The target is an LCCL domain-containing protein from Agaricomycetes.

Target sequence: MAVPAELTVLDISGKYVMNKTLSDSRTDTILQLEGVSWLKRKAVGLGTVTLSIKHYKNEDGVEHIDIDQTLTGGIQGASELRTLQWKGQEDEHPLFGAVIGKSRRVKAEELDIAFLQSDWTADTLEHGLIQAYIESNTVKSRTTWIANQTWGIEVINGERRYVRHVKFTGPKGEDIEAKFVYDYVGPL

Starting minibinder: LSEEERRRALLALVLFFPQHFPEFEEDLEELEEEFDEDDPDDDPDLFEELLKLFKKHRSSLYKFRPYFYDRDVYRVFKDDILRSQ

Computed backbone of the complex, before any changes:
Amino acid sequence: MAVPAELTVLDISGKYVMNKTLSDSRTDTILQLEGVSWLKRKAVGLGTVTLSIKHYKNEDGVEHIDIDQTLTGGIQGASELRTLQWKGQEDEHPLFGAVIGKSRRVKAEELDIAFLQSDWTADTLEHGLIQAYIESNTVKSRTTWIANQTWGIEVINGERRYVRHVKFTGPKGEDIEAKFVYDYVGPL
Amino acid sequence: LSEEERRRALLALVLFFPQHFPEFEEDLEELEEEFDEDDPDDDPDLFEELLKLFKKHRSSLYKFRPYFYDRDVYRVFKDDILRSQ
Repeated sequence: MAVPAELTVLDISGKYVMNKTLSDSRTDTILQLEGVSWLKRKAVGLGTVTLSIKHYKNEDGVEHIDIDQTLTGGIQGASELRTLQWKGQEDEHPLFGAVIGKSRRVKAEELDIAFLQSDWTADTLEHGLIQAYIESNTVKSRTTWIANQTWGIEVINGERRYVRHVKFTGPKGEDIEAKFVYDYVGPL
Repeated sequence: LSEEERRRALLALVLFFPQHFPEFEEDLEELEEEFDEDDPDDDPDLFEELLKLFKKHRSSLYKFRPYFYDRDVYRVFKDDILRSQ
């Protein structure tokens, strides 16, 4: 479903499920290039993952995005705590292993990758994108990849939707530019 | 839970729990090595092997409790493993 009319990239709080029909079909390929075992890829493909996103500023004015996953059957999945300070944060992800992530709010014109800059709504461009830059922690994971992402609101089939643009660089220089489109399923 | 929902719940647990006790993680890695990566289906042998794995570690099933938001789902999951032949 579309996001509520008042929802903008300034506050993406809510519950979301990825829309597989509207999203790039290469999800499994990207997961494989990230080193996710086939058993874990099978589990992802068979389950439904609901994202519960809490987007807020703390008392110091620092923007936070907290994401909790809920899997089929009410099982708690991964949790991601992002601060939009563009500082590398090491983490151990249950799917991706050791990663280093950094996030920020950024105006599209400050980026130099067309796929990450384009197709956003005017209000998204005005407020600025959320950039989520995630890479393998190669020393620990023994692989090398980058998922450079921008998040915002885009019109898909005439409806405002939460969308992630992902420029993925794989371990052998694979280059995949993919959109992942979400259904809004309710407030927190 | 339906049979399919139970299967999906068991498969989902692979994502999030093996690092909590190393013995389960070791058994899971061995299981992954036995299956052909090119076999794309809901293999009944895989589901059966996962059930055997959970039964082998039945005294540690309580370690999965915090990851179930629905207390009734956890109880059904646990009871099914303890009662399964």

All structures and binding changes here are computed from modelled interfaces, not measured.

## Round 1

The binder's Arg8 packs against target Leu46 and hydrogen-bonds to its backbone, its Leu28 contacts target Leu39, and its Asp42 has no steady partner. What does Arg8Lys + Leu28Pro + Asp42Lys do?

Prediction: The variant binds far more weakly, with no reliable pose. Proline may disrupt the binder's second helix. The starting design remains the incumbent.

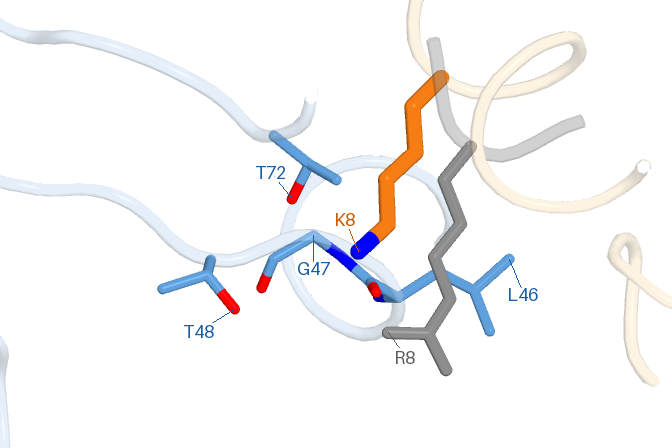
Arg8Lys overlaid on the earlier pose near target Leu46 and Thr72, with the old side chain gray, the new orange and target residues blue. Dashes in these pictures mark polar contacts in a single prediction; the text counts only contacts that most of the models share.

## Round 2

Binder Phe35, in a loop, rests against target Trp38. How does Phe35Trp fare?

Prediction: Affinity is expected to fall, and the pose becomes uncertain. The larger ring may fit poorly beside the target's tryptophan.

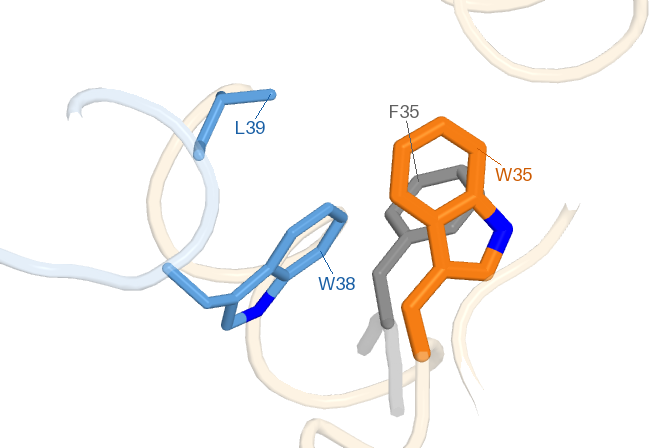
Phe35Trp beside target Trp38 and Leu39.

## Round 3

Binder Leu15 nestles among target Lys40, Ala43, Val44 and Leu95. Binder Glu32 hydrogen-bonds to target Ser37 and contacts Leu39, while binder Tyr67 grazes target residues 74–76. What follows from Leu15Phe + Glu32Phe + Tyr67Val?

Prediction: The set is computed to be strongly unfavorable, and no convincing pose emerges. Phenylalanine could crowd position 15 and cannot make Glu32's side-chain hydrogen bond.

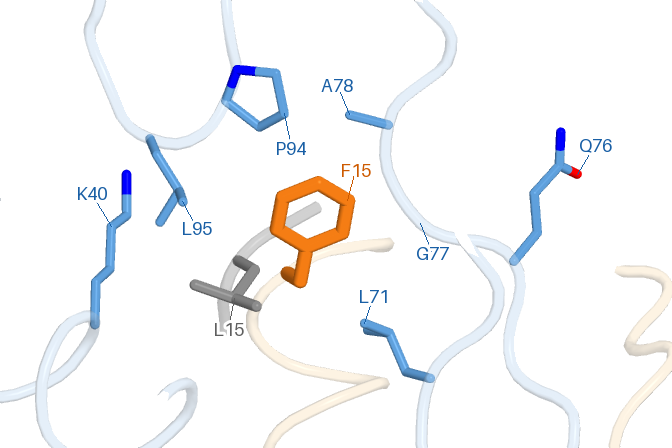
Leu15Phe overlaid on the earlier pose near target Lys40, Leu71 and Leu95.

## Round 4

Binder Phe16 brushes target Leu71, Gln76 and Gly77. Binder Glu37 contacts target Trp38 and forms a salt bridge with Arg41; binder Pro40 has no steady partner. Does Phe16Asp + Glu37Tyr + Pro40Asp help or hurt?

Prediction: Much weaker binding is expected, without a dependable pose. Placing aspartate near a largely nonpolar surface is one plausible cost.

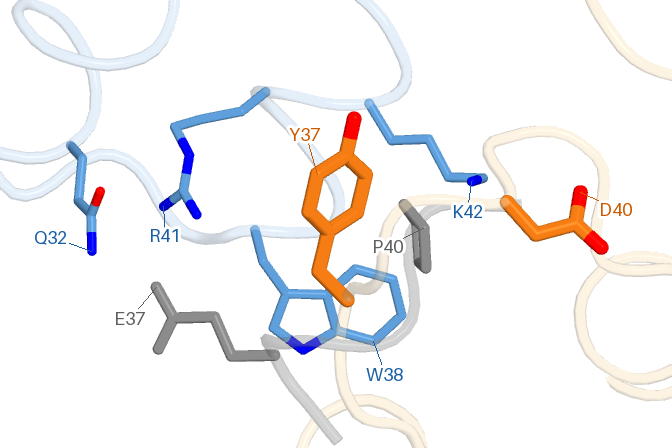
Glu37Tyr + Pro40Asp near target Trp38, Arg41 and Lys42.

## Round 5

The binder's own Leu46 packs against target Trp38 and Leu39, the residues its Glu37 and Leu28 respectively touch. What about Leu28Tyr + Glu37Asp + Leu46Gln?

Prediction: Modelled affinity drops sharply, and the pose is unresolved. Polar glutamine probably covers that hydrophobic pair poorly.

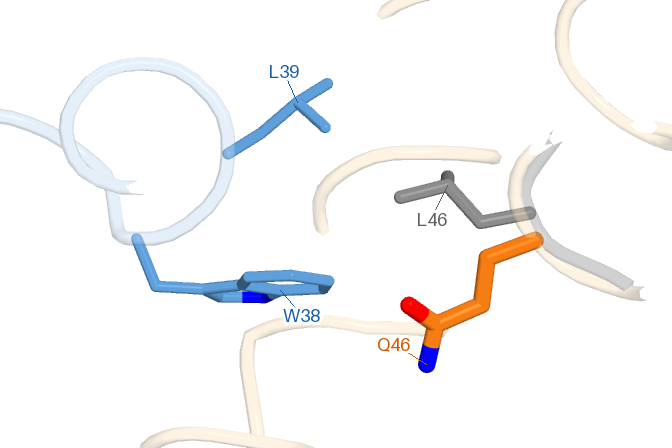
Leu46Gln overlaid on the earlier pose beside target Trp38 and Leu39.

## Round 6

Arg8Leu + Glu37Ile + Leu46Ile alters the binder's hydrogen bond to target Leu46, its salt bridge to Arg41 and its packing on Trp38 and Leu39. How do three aliphatic replacements do?

Prediction: They are expected to reduce affinity. With no trustworthy pose, contacts cannot explain why.

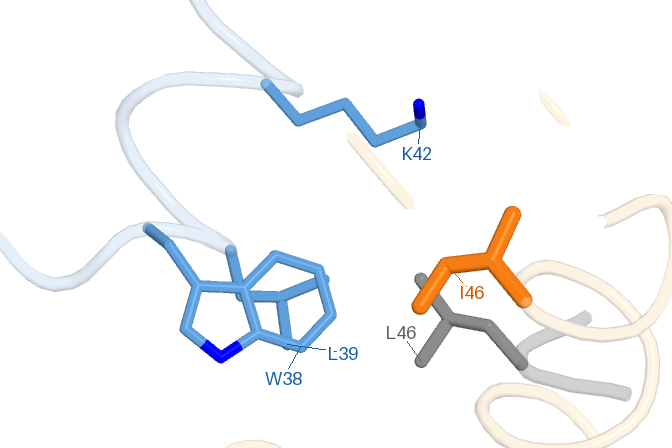
Leu46Ile near target Trp38, Leu39 and Lys42.

## Round 7

Binder Glu37 touches target Trp38 and Arg41, whereas binder Asp41 and Leu61 have no steady partners. Where does Glu37Pro + Asp41Ser + Leu61Ile lead?

Prediction: This variant is predicted to bind more tightly and becomes the incumbent. Pro37 keeps the Trp38 contact without the salt bridge; Ser41 and Ile61 stay unengaged. The pose shifts, bringing binder Arg7 onto target Leu46 and binder Leu11 onto target Thr72 and Ile75. Proline may steady the loop, though no substitution is isolated.

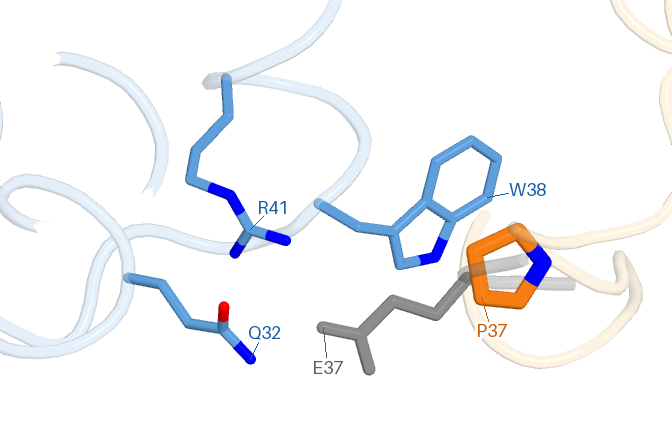
Glu37Pro near target Gln32, Trp38 and Arg41.

## Round 8

In the incumbent, Arg8 skims target Thr72 and Gly73, Phe16 lies on target Ile75, and Asp43 forms a salt bridge with target Lys42. What does Arg8Met + Phe16Leu + Asp43Val bring?

Prediction: The combination is computed to be unfavorable. In a shifted pose, Met8 reaches target Leu46 and Thr72, Leu16 moves to target Gly77, and Val43 has no partner. Losing the salt bridge and aromatic packing may outweigh the gains.

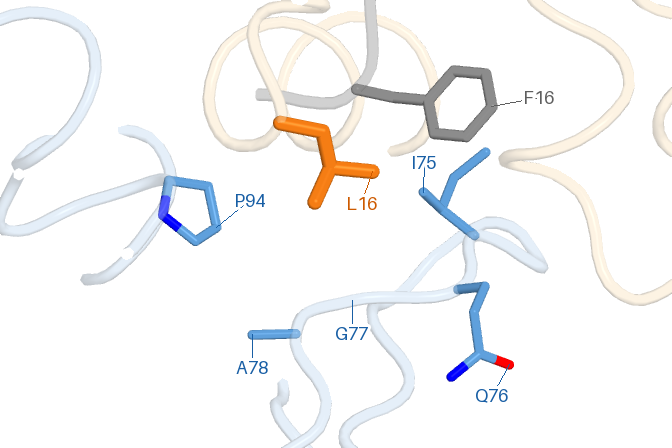
Phe16Leu near target Ile75 and Gly77, with the old binder overlaid on the new pose.

## Round 9

Binder Val14 packs against target Leu39, Lys40 and Ala43. What happens with Val14Ala?

Prediction: The binder is predicted to bind more weakly. Ala14 makes no steady contact and the pose moves, suggesting that a methyl group is too short to reach the target helix.

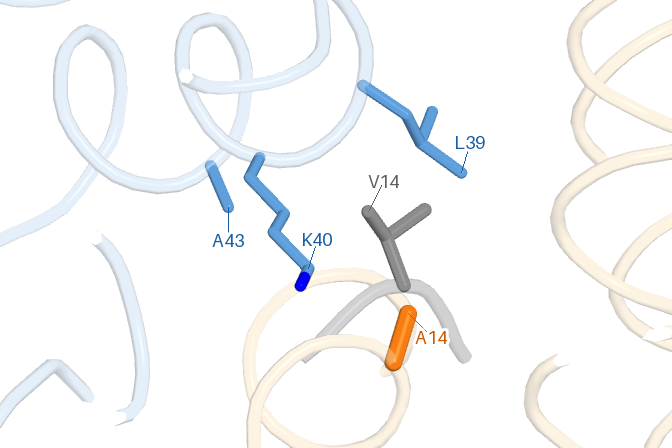
Val14Ala facing target Leu39, Lys40 and Ala43.

## Round 10

Binder Ala12 only grazes target Ile75. What is the effect of Ala12Trp?

Prediction: Expected affinity declines. Trp12 reaches target Val49, Leu71 and Ile75, but the pose shifts and binder Arg7 and Leu11 lose their round 7 gains. The bulky ring may win its contacts by displacing the helix.

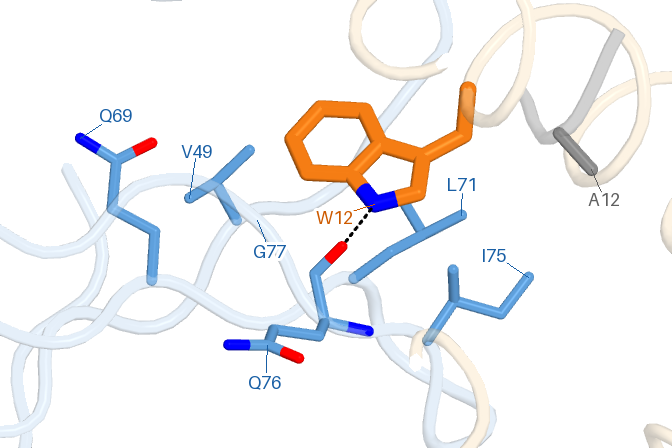
Ala12Trp near target Val49, Leu71 and Ile75, with the old binder overlaid on the new pose.

## Round 11

Binder Glu25, in the second helix, forms a salt bridge with target Lys40. How does Glu25Asn compare?

Prediction: It is expected to enhance affinity and joins the incumbent. Asn25 hydrogen-bonds to Lys40. As the pose shifts, the round 7 gains give way: binder Arg8 bonds to the backbone of target Leu46, and binder Leu11 settles on target Leu39 and Lys42. The shorter, neutral side chain may permit this seating.

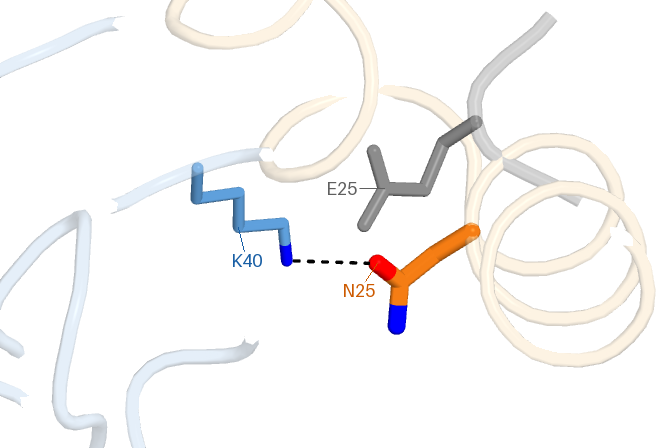
Glu25Asn beside target Lys40.

## Round 12

Binder Leu11 now contacts target Leu39, Lys42, Ala43 and Leu46. Binder Phe16 touches target Ile75, and binder Gln19 touches target Pro94. What comes of Leu11Glu + Phe16Trp + Gln19Leu?

Prediction: Far weaker binding is computed. The pose shifts, and Glu11 turns to hydrogen-bond with target Thr48 and Thr72. Trp16 contacts target Leu71 and Ile75, while Leu19 keeps Pro94. The new polar bonds probably cannot repay leucine's lost hydrophobic packing.

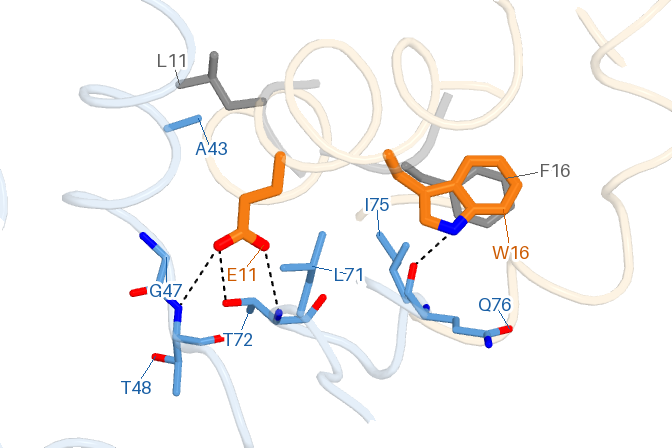
Leu11Glu + Phe16Trp near target Thr48, Thr72 and Ile75, with the old binder overlaid on the new pose.

## Round 13

Binder Leu15 sits among target Lys40, Ala43, Val44 and Leu71, with Phe16 on target Ile75. Binder Glu32 hydrogen-bonds and packs along target residues 37–39. How does Leu15Lys + Phe16Leu + Glu32Ser perform?

Prediction: A large loss of affinity is expected, with no credible pose. Lysine would put charge in a mostly nonpolar site, and serine may lack glutamate's reach.

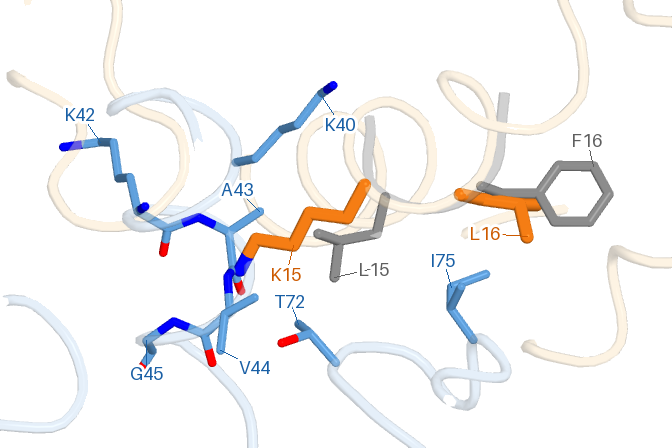
Leu15Lys + Phe16Leu overlaid on the earlier pose near target Lys40, Ala43 and Ile75.

## Round 14

Binder Ala9 has no steady partner, Val14 now only brushes target Leu39 and Lys40, and Pro18 leans on target Lys40. What does Ala9Ile + Val14Leu + Pro18Ser do?

Prediction: The trio is computed to be favorable and is carried forward. Leu14 packs against target Leu39, while Ile9 grazes target Ile75 and Ser18 grazes target Lys40. Binder Leu13 and Leu28 also gain contacts with target Ile75 and Lys40, respectively. Leucine's reach may help, consistent with Val14Ala, but credit cannot be assigned.

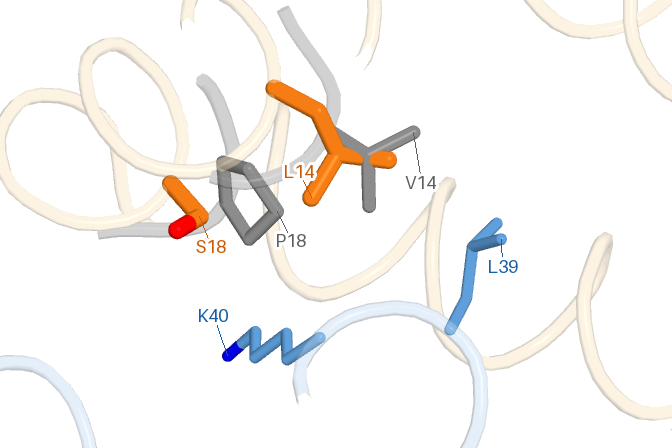
Val14Leu + Pro18Ser beside target Leu39 and Lys40.

## Round 15

Binder Leu11 covers target Leu39, Lys42 and Ala43, binder Leu14 meets target Leu39, and binder Phe68 rests on target Ile75. What about Leu11Asn + Leu14Met + Phe68His?

Prediction: The variant is predicted to bind much more weakly. Asn11 retains only Ala43, Met14 keeps Leu39, and His68 loses steady contact. Making two hydrophobic positions polar is the likely cost.

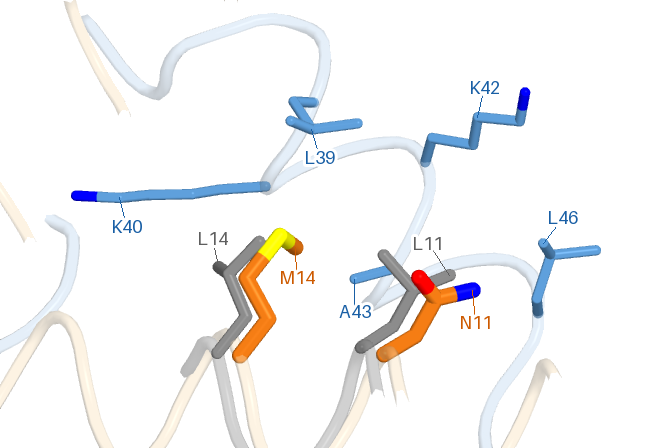
Leu11Asn + Leu14Met near target Leu39, Lys42 and Ala43.

## What the predictions favor

The best design is the round 14 incumbent, carrying Ala9Ile + Val14Leu + Pro18Ser + Glu25Asn + Glu37Pro + Asp41Ser + Leu61Ile. It is predicted to bind far more tightly than the starting design, with a confidently modelled interface.

Final sequence: LSEEERRRILLALLLFFSQHFPEFNEDLEELEEEFDPDDPSDDPDLFEELLKLFKKHRSSIYKFRPYFYDRDVYRVFKDDILRSQ

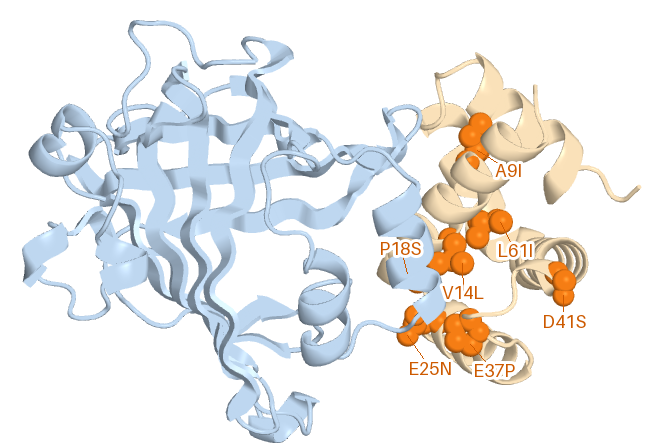
The final complex, with the target pale blue, the binder pale orange and side chains differing from the start as orange spheres.

The predictions favor hydrophobic coverage of two target regions. Along the helix from Trp38 to Leu46, the binder uses leucines at 11, 14, 15, 28 and 46, with Phe35 and Pro37 against the tryptophan. Target Ile75 takes binder Leu13, Phe16, Phe68 and Val73. Polar side chains complete the fit: binder Glu32 hydrogen-bonds to target Ser37, and binder Asn25 is preferred to glutamate opposite target Lys40.

Single substitutions argue against tryptophan at binder positions 12 and 35, and against alanine at 14. Combined substitutions suggest, less firmly, avoiding polar or charged residues at 11, 15, 16, 46 and 68, proline at 28, and replacement of Glu32.